Target, a bacterial restriction endonuclease: MPTDKQILGHKGEWLVIKSCICPKCKKEKTLKLLRQNFKCADIICDFCGYLAQVKSKTSKSIDKLPNTIIGAAWGVQKDRLESGIFMPLFIVLYKSDTEYGIYYLSADLQVPGMFIPRNPLRDTAQRHGWQGFIYDITKLRPGSIVRLI

Starting design, a 91-residue minibinder: QTLVEHLVELAGNLVSNLFYFFGGGKFSKKEEEEIKQEIMKAVKEIAEKPEELTVEKLIKASKKRVSGFGHQDMLTAFIEQVAYIIVNRAQ

Modelled complex:
Amino acid sequence: MPTDKQILGHKGEWLVIKSCICPKCKKEKTLKLLRQNFKCADIICDFCGYLAQVKSKTSKSIDKLPNTIIGAAWGVQKDRLESGIFMPLFIVLYKSDTEYGIYYLSADLQVPGMFIPRNPLRDTAQRHGWQGFIYDITKLRPGSIVRLI
Amino acid sequence: QTLVEHLVELAGNLVSNLFYFFGGGKFSKKEEEEIKQEIMKAVKEIAEKPEELTVEKLIKASKKRVSGFGHQDMLTAFIEQVAYIIVNRAQ
């Protein structure tokens, strides 16, 4: 059974696919889900091959981004940072099922300092030693993230 | 630009992006370019005969052309993604 977080993530991916044009080639209705074998990437443009990740969060307001967004595995993100790799990012904020906003951050406007590792899970946790990270939106220059919807 | 030309170009873009984000340094840049060109050749060969343009045939042709390279699990995942996108776009 998928978790509530996985359900929210899948909803956000679908919403981006349905609502957004490809940020690179500007074609409508070209965004598709990536197959499940690709970690930390969610959508691909079937016209030009552009890849992106989608992060979803419930929020009291959709008109302002929160200061932080919870990321996933730090190991994958750290490896990308060490290689100079940044993934284009959609951020979906839900106030409700019908009240939402979609924001976009291109790879070239991301900075290494925005990725903050979290403390590893304690030894009593089911996934002892697993480590996540946080996107720190406050590290970005003003105007780096644009609202699409 | 013809449909076949577009599909070959799209295949190249897809392979380049997949290596960039998921390649993990497993191949040299020369190897990545060689694999990209072989997959593009498979797409051209299959797409020139529209009745043969299926996901299964494109995967088979692509895998044959890259069978001499390492990291076959990675290459298979890349080829499957490319094939699904190319066939979907050709419809």

The site consisted mostly of target loops, around strand residues including Ile44, Gly49 and Leu51. Binder helix 1 ran from the target's Asp46–Cys48 loop to its Phe38, Ile85 and Met87, while helix 4 met target Leu34, Arg35, Phe38, Asp46 and Phe47. All structures, and every gain, loss or preservation of binding, were computed rather than measured. Each mutation was made in the binder and judged against the working design, meaning the best one so far.

The Leu18→Met variant showed essentially unchanged predicted binding. Leu18, in helix 1, rested against target Phe38, whereas the more flexible methionine found no lasting partner. That contact appeared to be dispensable, but the mutation offered no advantage and leucine stayed.

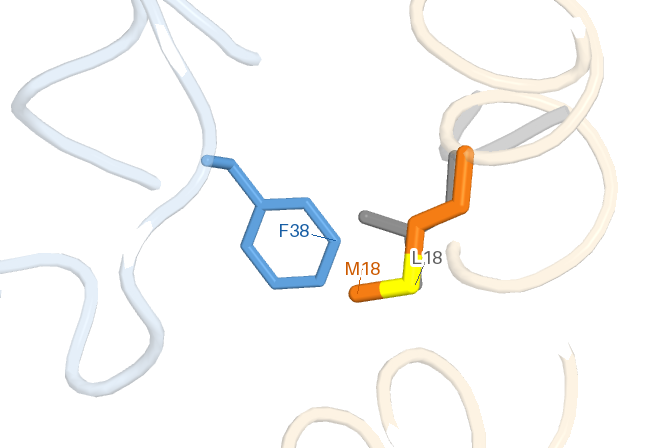
Leu18→Met beside target Phe38, with the old side chain in gray, the new one in orange and the target in blue. Each close-up shows one of several predicted models, with close polar atoms joined by dashes; the text follows the consensus of the predictions, so the two can differ.

The Leu10→Tyr variant was expected to bind far less avidly than the working design. Leu10, also in helix 1, fitted against target Asp46, Phe47 and Cys48. With tyrosine, the binder could not be placed reliably on the target, perhaps because a large, rigid ring did not fit so close to this loop.

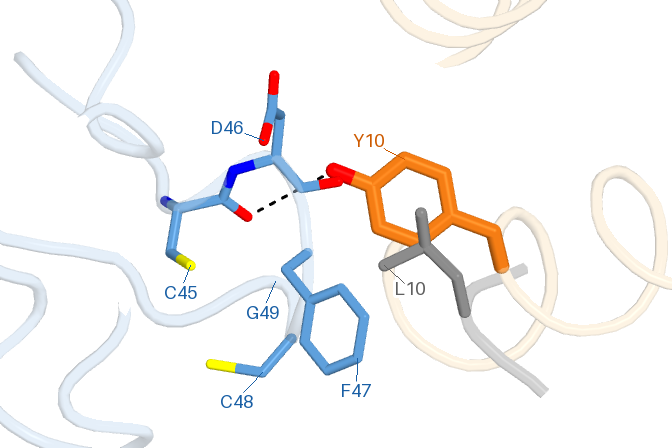
Leu10→Tyr with the target segment from Cys45 to Gly49.

When Ile85→Phe was evaluated, the resulting binder was modelled as about as tight as the working design. This helix 4 side chain left target Asp46 for the nonpolar Leu34 and Ile44. Elsewhere, binder Asn13 gained a hydrogen bond to the backbone of target Cys48, while binder Glu80 lost its salt bridge to target Arg35. Gains and losses may have cancelled, and the mutation was not kept.

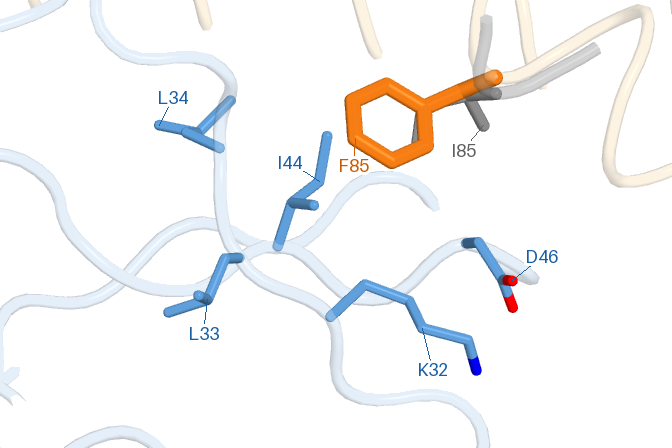
Binder Ile85→Phe near target Lys32, Leu34, Ile44 and Asp46.

Phe21→Ser was predicted to impair binding severely. From helix 1, Phe21 covered a hydrophobic patch formed by target Leu51, Ile85 and Met87. The serine variant gave no dependable model of the complex, suggesting that a small polar group could not replace the nonpolar surface buried by the ring.

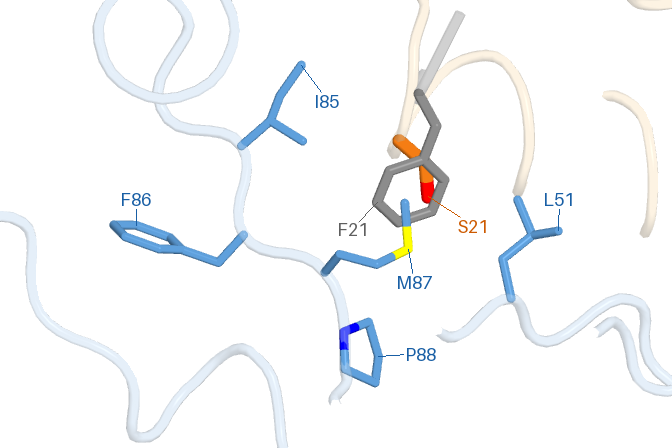
Phe21→Ser with target Leu51 and the Ile85–Pro88 stretch.

The Tyr20→Phe variant showed about the same computed binding as the working design. Either ring at this helix 1 position lay against target Ile85, so the hydroxyl seemed to contribute little. Tyr20 was retained.

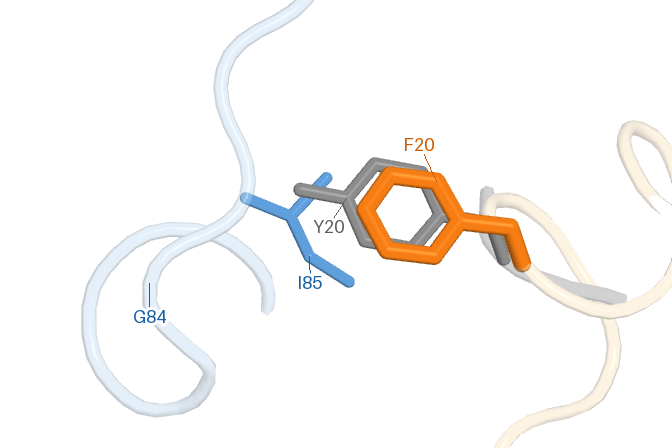
Tyr20→Phe next to target Gly84 and Ile85.

The Gln81→Leu variant was expected to bind about as well as the working design. Gln81, in helix 4, touched target Leu34, Arg35 and Phe38 and hydrogen-bonded to the Arg35 backbone. Leucine, lacking a polar tip, kept only Leu34 and Phe38. Its hydrophobicity, or a new bond from binder Asn13 to the target Cys48 backbone, may have compensated. Glutamine remained in place.

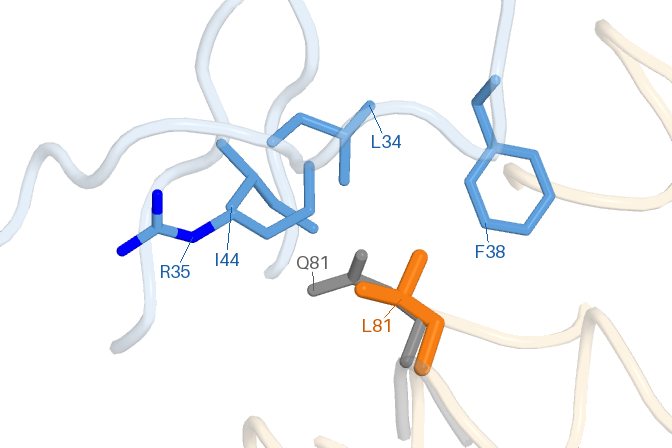
Gln81→Leu among target Leu34, Arg35, Phe38 and Ile44.

With Leu10→Met, the binder was predicted to be roughly as tight as the working design. Methionine preserved the contacts with target Asp46 and Phe47, though not with Cys48, whose backbone now bonded to binder Asn17. A flexible nonpolar chain apparently adapted to this loop where tyrosine could not, but it did not displace Leu10.

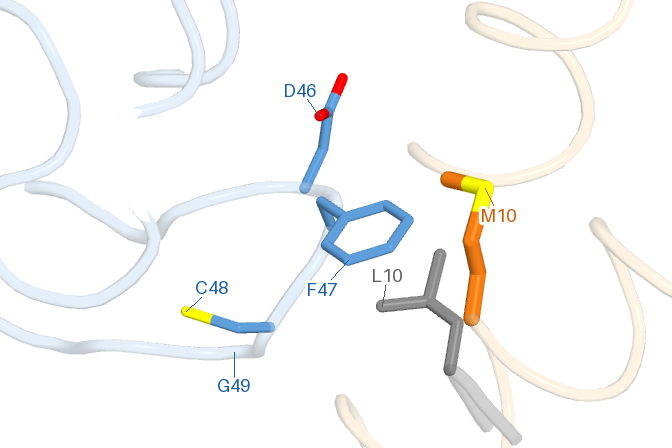
Leu10→Met with target Asp46, Phe47, Cys48 and Gly49.

Ile85→Val made no appreciable difference to modelled binding. Valine still met target Asp46 and also touched Ile44, and binder Asn13 again bonded to the target Cys48 backbone. The position evidently did not need the full bulk of isoleucine, although the starting sequence remained the working design.

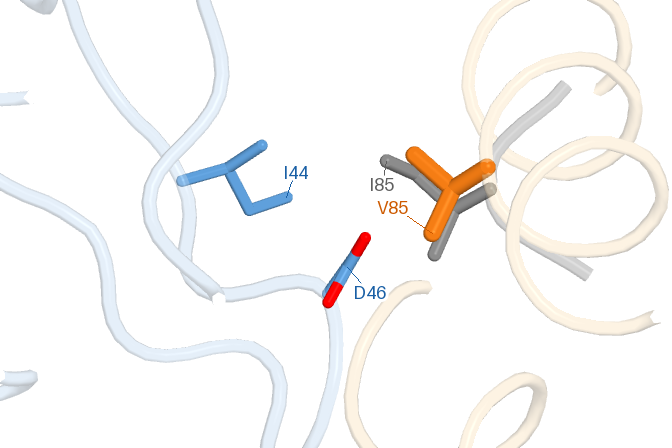
Binder Ile85→Val beside target Ile44 and Asp46.

The Arg89→Asp variant showed greatly reduced predicted binding. Arg89, near the end of helix 4, leaned on target Phe47, and with aspartate no trustworthy arrangement of the complex emerged. The mutation shortened the side chain and put a negative charge near target Asp46, so both lost packing and repulsion were plausible causes.

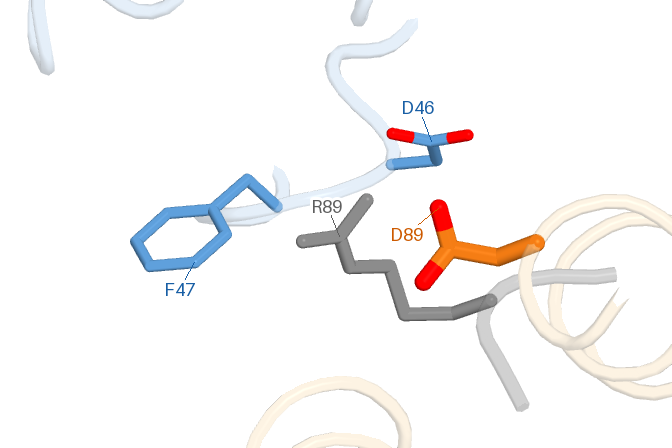
Arg89→Asp with target Asp46 and Phe47.

The Phe21→Tyr variant was expected to bind more avidly than the working design. Tyrosine kept the ring's contacts with target Leu51, Ile85 and Met87 and added a hydrogen bond to the backbone of target Phe86. The benefit probably came from satisfying a polar group at the edge of the patch without sacrificing packing. A hydroxyl that had seemed idle at position 20 had a partner here, and Tyr21 entered the working design.

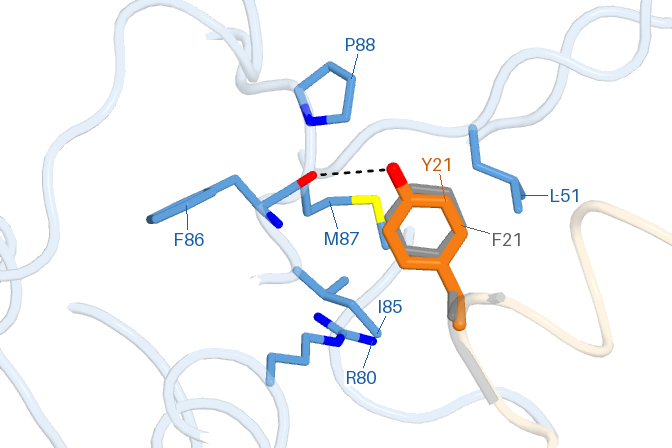
Phe21→Tyr with target Leu51, Arg80, Ile85, Phe86 and Met87.

Leu18→Tyr produced a binder computed to be looser than the new working design. Tyrosine maintained the contact with target Phe38 and reached Leu51 as well. However, target Arg35 lost both its salt bridge with binder Glu80 and its backbone hydrogen bond with binder Gln81. Extra bulk on helix 1 may have disturbed the seating of helix 4, at a cost greater than the local gain.

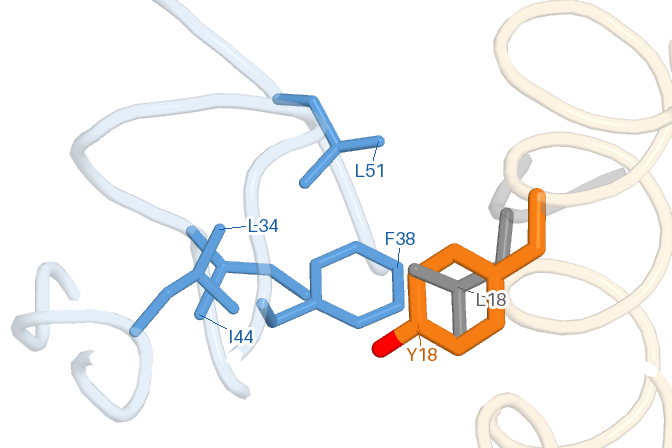
Leu18→Tyr among target Leu34, Phe38, Ile44 and Leu51.

Leu10→Tyr, this time alongside Tyr21, was again predicted to impair binding severely. Where leucine had fitted against target Asp46, Phe47 and Cys48, tyrosine yielded no reliable complex. The improvement farther along the helix apparently could not rescue a poor fit at this loop.

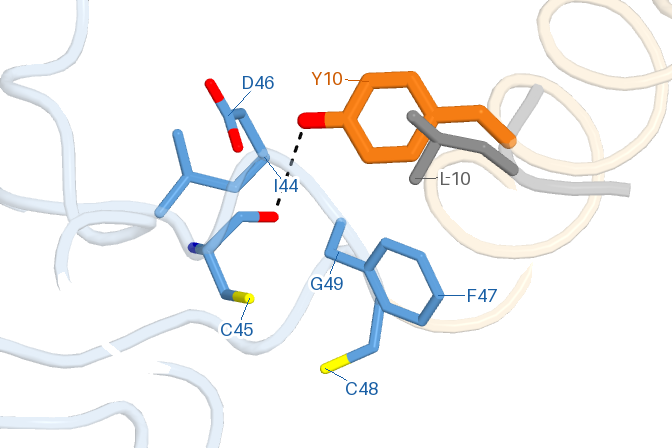
Leu10→Tyr with the target segment from Ile44 to Gly49.

The Phe22→Ile variant showed reduced binding in the predictions. Phe22, in helix 1, spanned target Phe38 and Ala41, but isoleucine reached only Phe38. The bond from binder Tyr21 to target Phe86 and the salt bridge from binder Glu80 to target Arg35 also disappeared, despite some new contacts elsewhere. The ring may therefore have helped to position the wider interface.

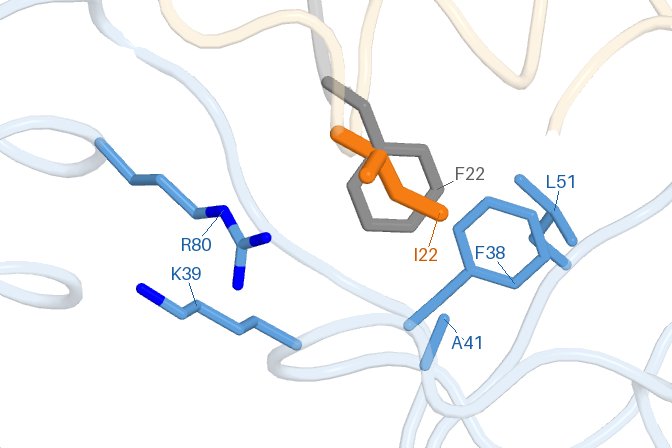
Phe22→Ile near target Phe38, Lys39, Ala41 and Leu51.

The Arg89→His variant was expected to bind far less avidly than the working design. In that design, Arg89 lay against target Asp46 and Phe47 and formed a salt bridge with Asp46. Histidine still touched Phe47 and hydrogen-bonded to the Asp46 backbone, but the salt bridge was gone. Since histidine is shorter and mostly uncharged at neutral pH, this result and the aspartate one both pointed to a need for reach and positive charge.

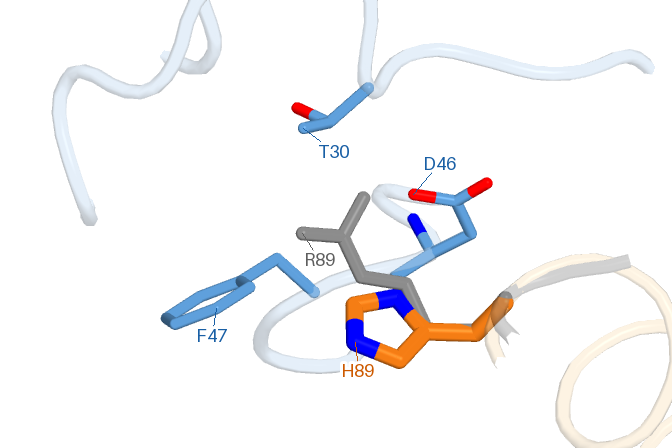
Arg89→His with target Thr30, Asp46 and Phe47.

When Tyr21→Val was evaluated, the binder was modelled as looser than the working design. Valine held on to target Leu51 and Met87 but gave up target Ile85 and the hydrogen bond to Phe86. It seemed to cover part of the patch, as serine presumably could not, while fuller coverage took an aromatic ring.

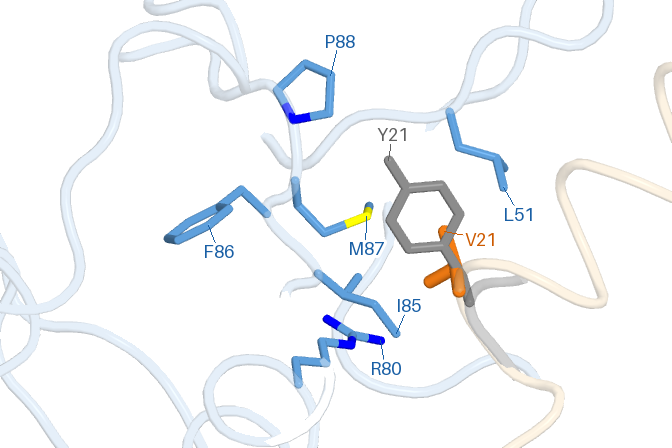
Tyr21→Val with target Leu51, Ile85, Phe86 and Met87.

Leu14→Asp drastically impaired computed binding. Leu14, in the middle of the binding face of helix 1, sat on target Ile44 and Gly49, and the variant could not be positioned with any certainty. Burying a carboxylate against residues with no countercharge was probably costly, and aspartate is also a poorer helix former than leucine.

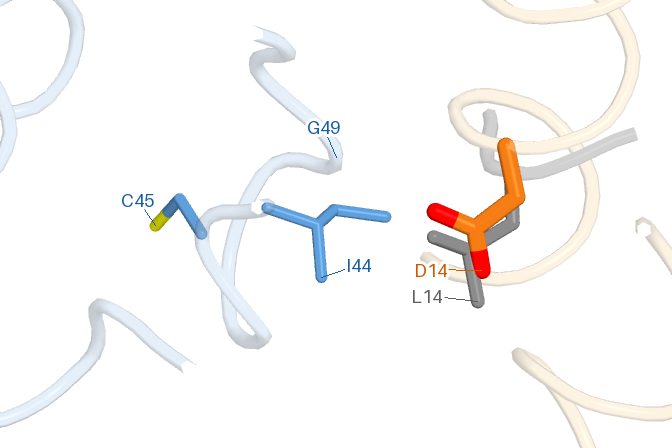
Leu14→Asp beside target Ile44, Cys45 and Gly49.

The Gln37→Glu variant showed practically unchanged predicted binding. Position 37 lay in helix 2, where neither side chain made a persistent contact with the target. A charge added away from the interface seemed to matter little, and it was not carried forward.

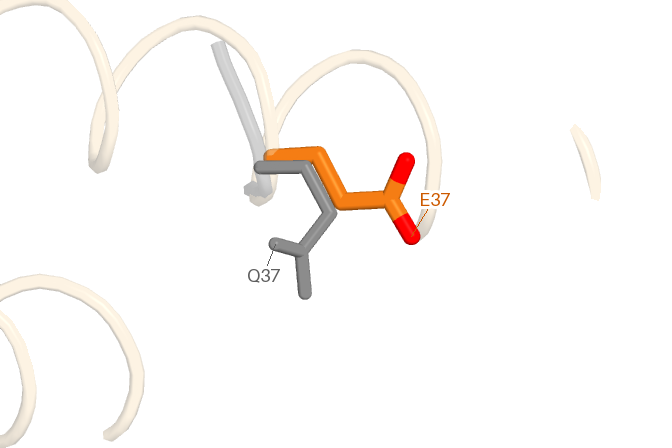
Gln37→Glu, with no target residue near enough to be drawn.

The Tyr84→Glu variant was expected to bind more avidly than the working design. Tyr84, in helix 4, had touched target Arg35 in the starting model but had no stable partner in the working design. Glutamate lay along Arg35 and formed a salt bridge with it. Unlike the charge at position 37, this one faced an opposite charge, which likely explained the gain. Glu84 joined Tyr21 in the working design.

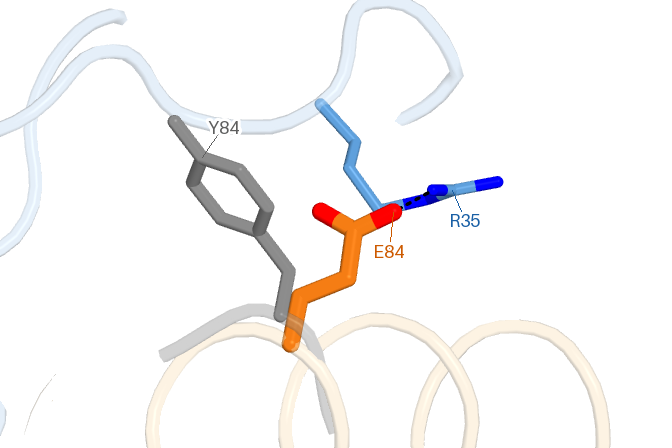
Tyr84→Glu next to target Arg35.

Ile85→Thr gave a binder predicted to be tighter than the working design. Threonine kept the contact with target Asp46, where a small polar side chain may have been a more suitable neighbour, although no hydrogen bond between them was seen. Binder Asn13 bonded to the target Cys48 backbone, and binder Asn17 and Gln81 reached target Leu51 and Ile44, respectively, while binder Leu10 lost touch with target Phe47. The Asn13 bond had also appeared in variants that brought no benefit, so the contacts did not fully explain the result. Thr85 was kept.

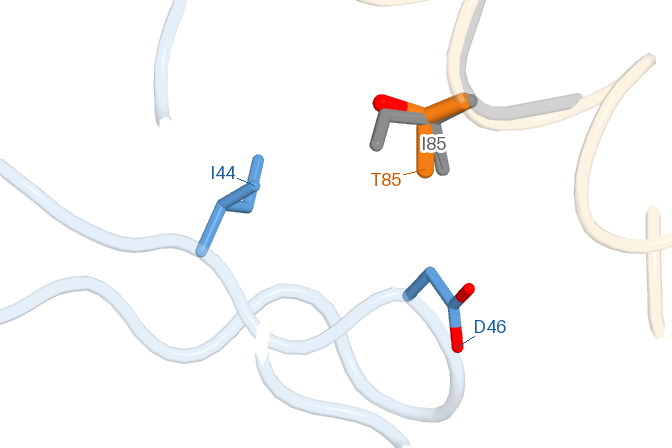
Binder Ile85→Thr beside target Ile44 and Asp46.

The best design combined Phe21→Tyr, Tyr84→Glu and Ile85→Thr. Its interface was modelled with confidence, and its predicted binding was far better than that of the starting design.

Final sequence: QTLVEHLVELAGNLVSNLFYYFGGGKFSKKEEEEIKQEIMKAVKEIAEKPEELTVEKLIKASKKRVSGFGHQDMLTAFIEQVAETIVNRAQ

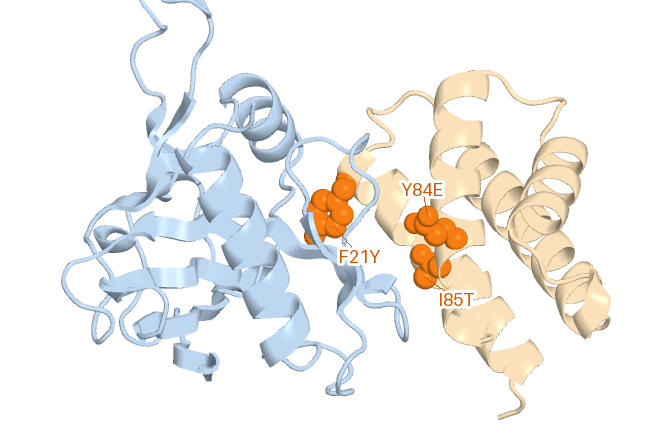
The whole final complex, with the target in pale blue, the binder in pale orange and the side chains that differ from the start as orange spheres.

Overall, the predictions favored a helix 1 with well-fitted hydrophobic side chains. Binder position 10 took leucine or methionine against the target's Asp46–Cys48 loop, and Leu14 suited target Ile44 and Gly49. Position 18 accepted leucine or methionine, while Phe22 spanned target Phe38 and Ala41. Position 21 did best with tyrosine, which covered target Leu51, Ile85 and Met87 and bonded to the Phe86 backbone. Either tyrosine or phenylalanine served at position 20.

On helix 4, the predictions favored complementary charges, with Glu84 joining Glu80 at target Arg35 and Arg89 paired with target Asp46. Threonine was preferred at binder position 85, and position 81 tolerated glutamine or leucine. The changes to avoid most were tyrosine at 10, aspartate at 14, serine at 21, and aspartate or histidine at 89. Tyrosine at 18, valine at 21 and isoleucine at 22 carried smaller but clear predicted costs.